Scientist: The target is an Rrf2 family transcriptional regulator from Phycisphaerae bacterium, possibly one domain of it.
Target sequence: MEIIRRHSDYGIRALAYLATSGKAMAPCGEIARACGISKGFAYKILQRLASAGLVTSRSGRVGGFRLCKSLDAITLYDVVSLMQGPVEVSKCVVDPRACKRGQVCGLSPKWRKLQDNIVGFLKSTSLQSLLSPPKSVAGRTSRSNRKKTSRQGKRR
Starting nanobody, numbered sequentially along the chain: QVQLVESGGGLVQPGGSLRLSCAASGFTLRPYYVNWYRQVPGQGLEWVTSISSDGSTSYADSVKGRFTVSRDNPKSTVSLQMNSLKPEDTGVYYCMAVSFGGGLSTHWGQGTQVTVSS

Computed backbone of the complex, before any changes:
Amino acid sequence: MEIIRRHSDYGIRALAYLATSGKAMAPCGEIARACGISKGFAYKILQRLASAGLVTSRSGRVGGFRLCKSLDAITLYDVVSLMQGPVEVSKCVVDPRACKRGQVCGLSPKWRKLQDNIVGFLKSTSLQSLLSPPKSVAGRTSRSNRKKTSRQGKRR
Amino acid sequence: QVQLVESGGGLVQPGGSLRLSCAASGFTLRPYYVNWYRQVPGQGLEWVTSISSDGSTSYADSVKGRFTVSRDNPKSTVSLQMNSLKPEDTGVYYCMAVSFGGGLSTHWGQGTQVTVSS
């Protein structure tokens, strides 16, 4: 069982490259070299990303691909579902007829809950979070704001 | 221990220069793309410059012509030469190494303060 397949993995990496390179436009060959994959495979991935409006493509010698959206606005689920379709942990969950025996499957509700948890994680995880700095770089600057607003109310 | 460490920040007058360094230890920097970001107080991270594993560079419009990024793979360092500094360049500067082949691998430095005071 492979929850995250290669197309999804390299789709994520290609978007990460475009977000970190700072270039307005990156040729397919450049993206392929950065990701360590063939140009043909990179092109297939990039075309699929373009079909979903995650990147824009331009043809020609100075053409290539660029991001259409901030990585904050793209989730892991957006890329995974685009590249490989719905997340499936068991055929019994997605197709009740896959369980050929006449028994009520006691495992199916457990696998459905697991699948919902996995999908929930993917939908709540932005691509930006994969590149975000550790707590010492970004997360320490703003943690006190909520306490201050709830304490105001006197000559304080 | 795998880490990136920035150095070379400080206080400088407008029009002055600083040279930041980003040193990798515990891993080789050669296959990594290295980015510099800066955090201006009250704002998120702003991309400043990138240098690819093969030495190709790119710069934000706000720093083009003033900043130069370079790498020294034998020393596992990346340097950022900052000239003609402006008060707008004040912030905490972070280097970040990222590799896309063999997996998505990222390393961040802890940052170095640059202050350009009028």
């Amino acid at each position: 069982m492979e929850i995250i397949r290669r197309h999804s993995d390299y789709g994520i990496r290609a978007l990460a490259y475009l977000a970190t390179s700072g270039k307005a436009m990156a040729p397919c060959g450049e993206i392929a070299r950065a990701c360590g994959i063939s140009k043909g495979f990179a092109y297939k991935i990039l075309q699929r990303l373009a079909s979903a409006g995650l990147v824009t493509s331009r043809s020609g010698r100075v053409g290539g691909f660029r991001l259409c959206k901030s990585l904050d606005a793209i989730t892991l689920y957006d890329v995974v579902s685009l590249m490989q379709g719905p997340v499936e942990v068991s055929k019994c969950v997605v197709d009740p007829r896959a369980c050929k025996r006449g028994q009520v499957c006691g495992l199916s509700p457990k696998w459905r809950k697991l699948q919902d948890n996995i999908v929930g994680f993917l939908k709540s995880t932005s691509l930006q979070s994969l590149l975000s700095p550790p707590k010492s770089v970004a997360g320490r600057t703003s943690r006190s704001n909520r306490k201050k607003t709830s304490r105001q109310g006197k000559r304080r | 221990q795998v880490q990136l460490v920035e150095s070379g920040g400080g206080l400088v007058q407008p029009g002055g220069s600083l040279r930041l360094s980003c040193a990798a230890s515990g891993f080789t920097l050669r296959p990594y793309y290295v980015n510099w970001y800066r955090q201006v107080p009250g704002q998120g991270l702003e991309w400043v410059t990138s240098i690819s594993s093969d030495g190709s560079t790119s710069y934000a419009d706000s720093v083009k012509g003033r900043f130069t990024v370079s790498r020294d793979n034998p020393k596992s360092t990346v340097s950022l030469q900052m000239n003609s500094l402006k008060p707008e360049d004040t912030g905490v500067y972070y280097c970040m190494a990222v590799s896309f082949g063999g997996g998505l691998s990222t390393h961040w430095g802890q940052g170095t303060q640059v202050t350009v005071s009028s």
Every structure and binding outcome here is a computed estimate, not a measurement, and would need experiments to confirm it. First, in CDR3: what does F100→Y + G102→Q do?

Colleague: The mutant comes out ahead of the starting design in the prediction. Y100 keeps what F100 has: a backbone H-bond to the target's R13 and packing on its A16, Y17, A34 and C35. It adds an H-bond to the target's T20, probably because tyrosine brings a hydroxyl that phenylalanine lacks. Position 102 only grazes R13 either way. Elsewhere, the binder's N35 gains a side-chain H-bond to the backbone of T20, and L104 now packs on L131. Both substitutions carry forward.

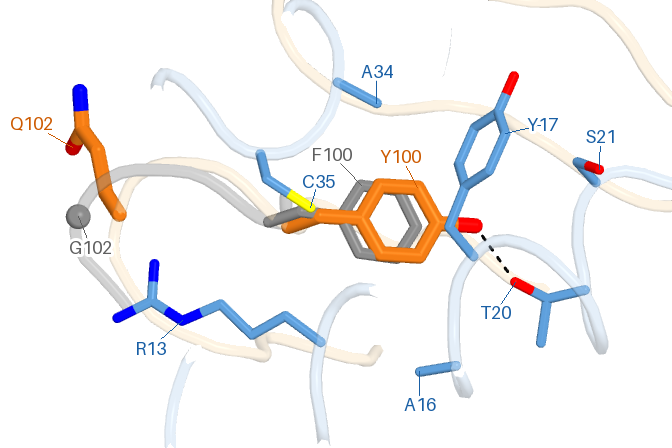
Close-up of F100→Y and G102→Q, with the old side chains gray, the new ones orange, and the target's residues, including R13, Y17, T20 and A34, blue. Only one of the repeated predictions is pictured each time, with dashes for its possible hydrogen bonds; some don't hold up in repeat predictions, and the text doesn't count them.

Scientist: Next, Y100→F + G103→N, also in CDR3?

Colleague: This one falls far behind the incumbent in the prediction. F100 retains the packing and the backbone H-bond to R13 but loses the H-bond to T20, as expected without the hydroxyl. N35 loses its H-bond to T20 as well, and L104 its packing on L131. N103, like G103, only skims R13, so the contacts don't show how much it contributes.

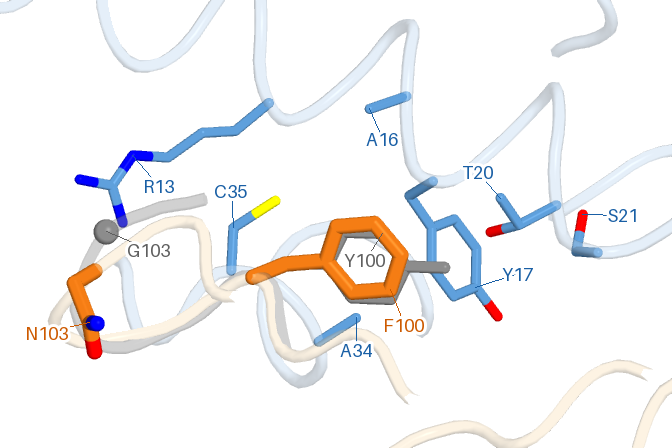
Close-up of Y100→F and G103→N near the target's R13, Y17, T20 and A34.

Scientist: And Y100→V + G103→P?

Colleague: Far behind again, by the same computed ranking. V100 keeps the backbone H-bond and still packs on A16, Y17, A34 and C35, now touching R13 too, but the H-bond to T20 is gone. The whole pose shifts: Y33 leaves A34, and L104 leaves A16 and L131. Valine offers neither a ring nor a hydroxyl, which may be part of the reason, though P103 arrives at the same time.

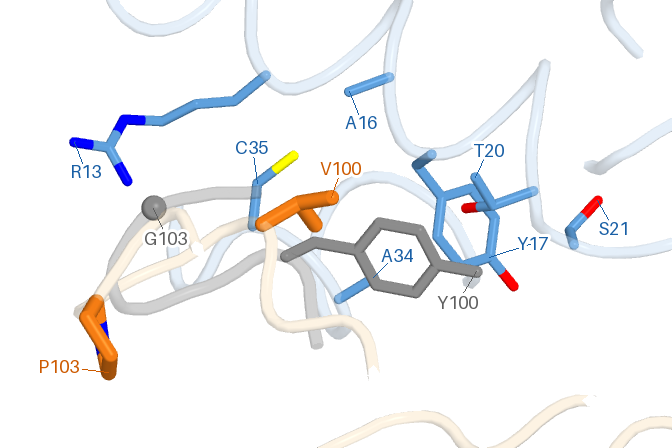
Close-up of Y100→V and G103→P near the target's R13, A16, Y17 and T20.

Scientist: What about V98→I + G101→R, still in CDR3?

Colleague: The mutant comes out ahead in the prediction and becomes the incumbent. G101 uses its backbone to H-bond with R13 and A34. R101 instead reaches the backbone of the target's R33 with its side chain and packs on G36, plausibly because arginine is long and polar where glycine has no side chain. I98 makes only light contact with T20 and L131. In CDR2, S58 gains an H-bond to the backbone of S21.

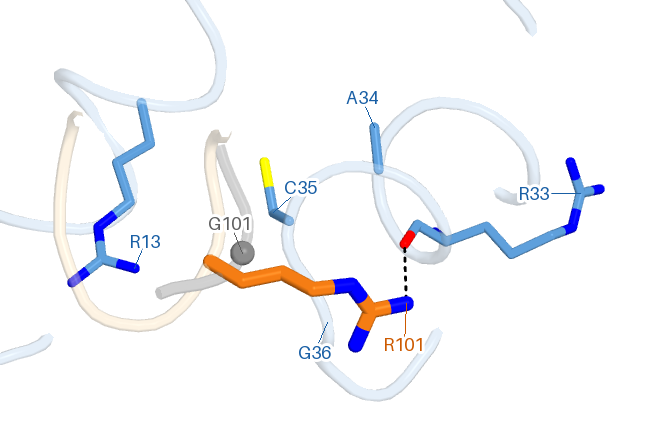
Close-up of G101→R near the target's R13, R33, A34, C35 and G36.

Scientist: Y100→P + G103→S?

Colleague: Far behind in the prediction. The model can't settle on a trustworthy placement for this mutant, so there are no new contacts to interpret. Proline does lack the ring and hydroxyl that Y100 uses on this surface, which may matter.

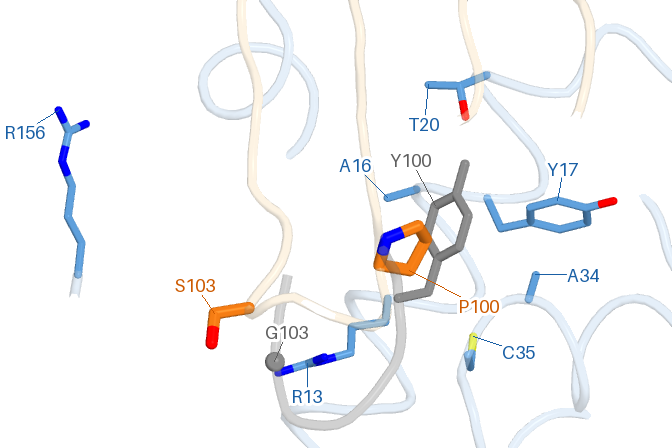
Close-up of Y100→P and G103→S near the target's R13, Y17, T20 and A34.

Scientist: Moving to CDR2, S53→P + S58→V?

Colleague: Ahead of the incumbent in the prediction, so both substitutions stay. V58 gives up the side-chain H-bond that S58 makes to the backbone of S21 and packs on the target's K23 instead. Position 53 has no steady contact before or after. One contact is swapped for another, so the contacts alone don't explain the gain.

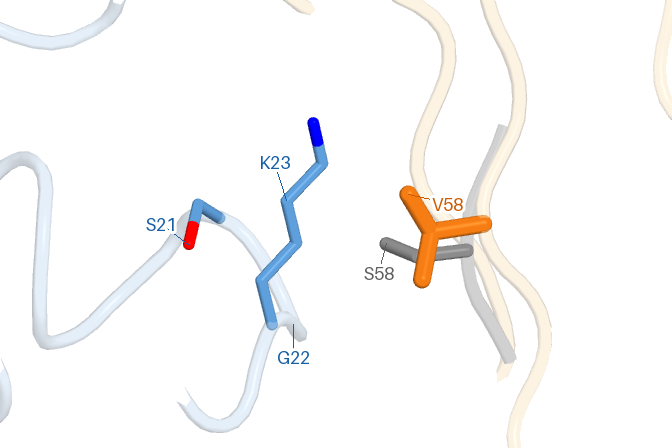
Close-up of S58→V near the target's S21, G22 and K23.

Scientist: N35→Y in CDR1 + T106→Q in CDR3?

Colleague: The prediction places this mutant behind, even though it gains contacts. Y35 H-bonds to T20 and packs on it, while Q106 adds an H-bond to the backbone of L130 and still packs on L131. But the pose shifts, and the framework residue W108 loses its H-bond to the backbone of L131. Perhaps the larger side chains disturb a fit that already works.

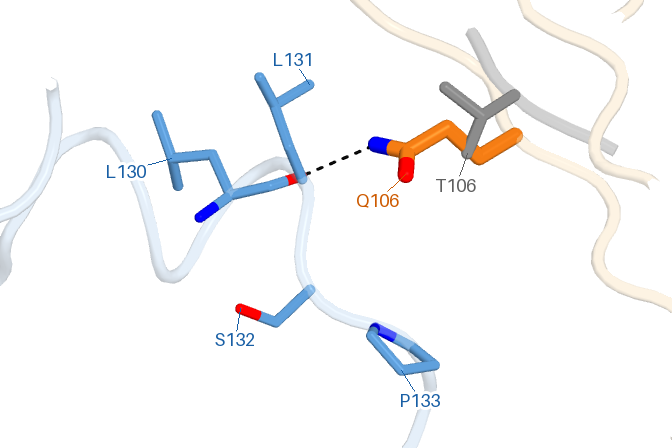
Close-up of T106→Q near the target's L130, L131, S132 and P133.

Scientist: Y33→T in CDR1 + S50→K in CDR2?

Colleague: It comes out behind in the prediction. Y33 packs on the target's Y17 and A34; T33 has no steady contact, likely because it is small and has no aromatic ring. K50 packs on S21, where S50 only brushes the surface. The pose shifts too, and N35 loses its H-bond to T20.

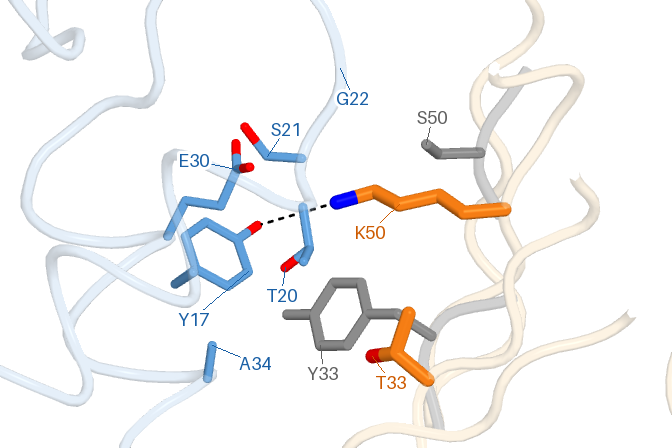
Close-up of Y33→T and S50→K near the target's Y17, T20, S21 and A34.

Scientist: N35→H + Y100→I?

Colleague: Far behind, as modelled. H35 keeps the H-bond to the backbone of T20 and also packs on that residue. I100 keeps its backbone H-bond to R13 but loses the H-bond to T20 and the packing on A16 and A34. Isoleucine is greasy enough for this surface, but it has no hydroxyl to offer T20, a likely part of the loss.

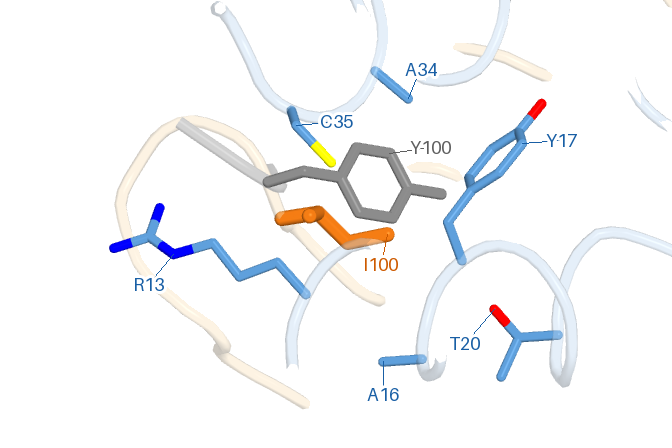
Close-up of Y100→I near the target's R13, A16, Y17, T20 and A34.

Scientist: S50→W + Y100→N?

Colleague: Also far behind in the prediction, and again without a pose reliable enough to read contacts from. Asparagine is polar but small and non-aromatic, so it probably can't replace Y100's packing. W50's share is unknown.

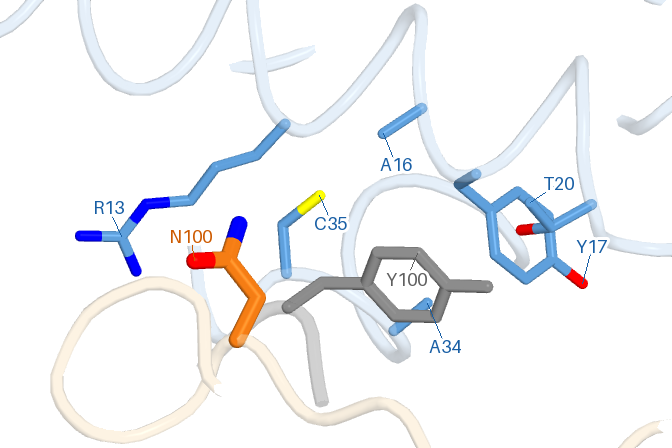
Close-up of Y100→N, laid onto the earlier design's pose, near the target's R13, Y17, T20 and A34.

Scientist: N35→T + R101→D?

Colleague: Behind the incumbent in the prediction. T35 merely grazes T20, without the H-bond N35 makes. D101 loses the backbone H-bond to R13, the side-chain H-bond to the backbone of R33 and the packing on G36, keeping only C35. Aspartate is shorter than arginine and opposite in charge, so it is a poor stand-in.

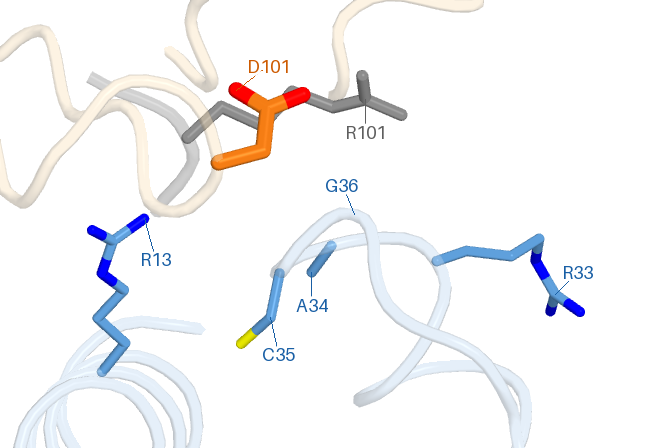
Close-up of R101→D near the target's R13, R33, C35 and G36.

Scientist: V58→Y + R101→K, then, which keeps the positive charge?

Colleague: That mutant is behind as well in the prediction. K101 keeps the backbone H-bond to R13 and the packing on C35 and G36, but not the side-chain H-bond to the backbone of R33. Charge alone may therefore not be enough at 101. Y58 still packs on K23, so its effect can't be separated.

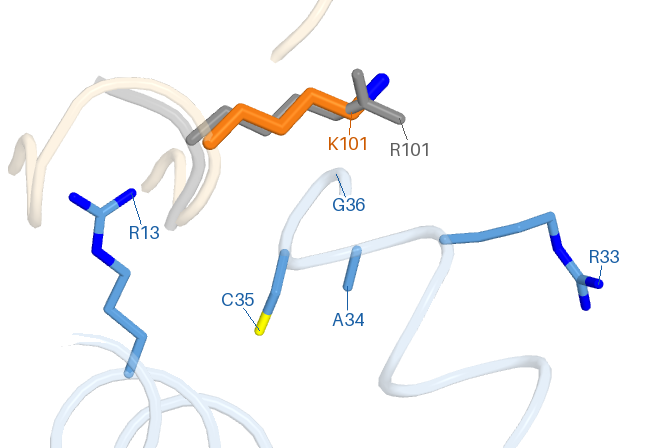
Close-up of R101→K near the target's R13, R33, C35 and G36.

Scientist: M96→N + Q102→W, both in CDR3?

Colleague: The mutant is predicted to trail the incumbent. N96 loses M96's light touch on T20, and W102, despite its size, does no more than graze R13. The pose shifts and N35 loses its H-bond to T20. Accommodating the bulky tryptophan may be the cause, but the contacts don't prove it.

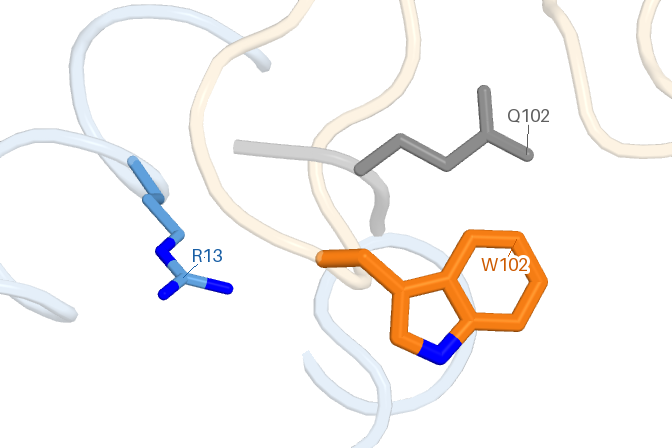
Close-up of Q102→W near the target's R13.

Scientist: D54→E in CDR2 + T106→V in CDR3?

Colleague: About level in the prediction, so the incumbent stays. Position 54 has no steady contact with either residue. V106 touches L130 and L131 only lightly, where T106 packs on L131. The two side chains are similar in size, which fits the small effect.

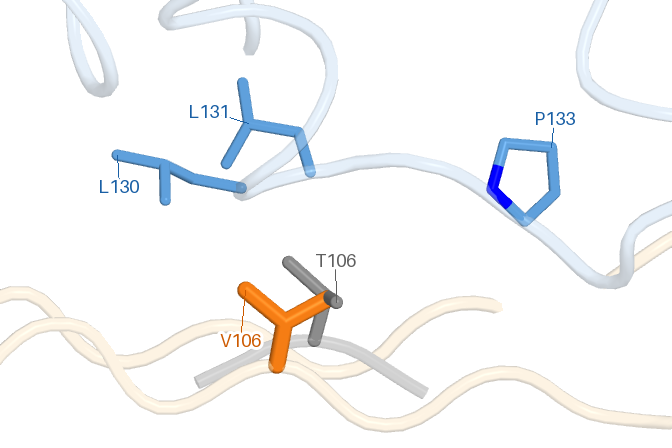
Close-up of T106→V near the target's L130, L131 and P133.

Scientist: V58→H + Q102→D?

Colleague: It comes out behind in the prediction. H58 still packs on K23 and D102 still only skims R13, but the pose shifts. Those contacts don't explain the drop.

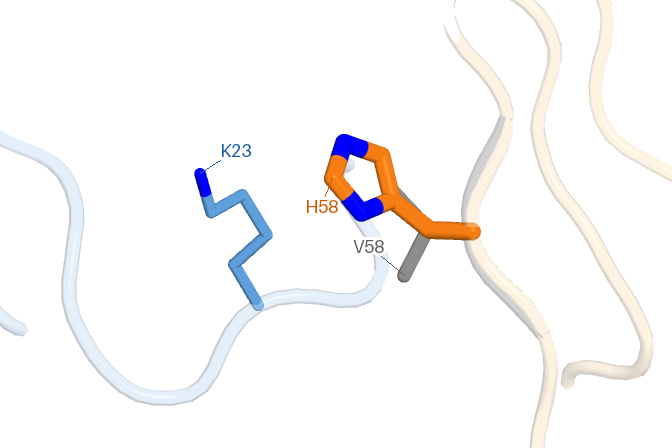
Close-up of V58→H near the target's K23, with the old binder laid onto the new pose.

Scientist: So which design stands as the best?

Colleague: The one carrying F100→Y, G102→Q, V98→I, G101→R, S53→P and S58→V, predicted to be far ahead of the start.
Best design: QVQLVESGGGLVQPGGSLRLSCAASGFTLRPYYVNWYRQVPGQGLEWVTSISPDGSTVYADSVKGRFTVSRDNPKSTVSLQMNSLKPEDTGVYYCMAISYRQGLSTHWGQGTQVTVSS

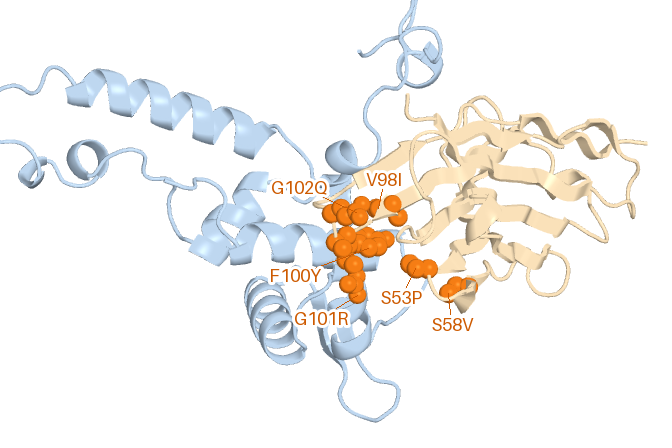
The whole complex, target pale blue and binder pale orange, with the side chains that differ from the start as orange spheres.

Scientist: What does this target want from a binder?

Colleague: The predictions favor these choices, with some doubt because every mutant pairs two substitutions.

At 100, use tyrosine: a ring to pack among A16, Y17, A34 and C35, and a hydroxyl for T20. F, V, I, P and N all fall far behind there.

At 101, use arginine, which reaches the backbone of R33; K and D both trail. At 35, asparagine suits the backbone of T20 better than Y, H or T. At 33, keep an aromatic residue for Y17 and A34. At 58, a compact valine on K23 does better than Y or H.

Position 106 seems to tolerate T or V beside L131. L104 and W108 also contact the 130–132 stretch, and W47 packs on G22, but none of the three is ever varied.

Avoid losing the ring at 100, placing an acid at 101, or judging a substitution by its contact count: N35→Y + T106→Q gains contacts and still falls behind. Position 103 stays open, since it only ever changes alongside 100.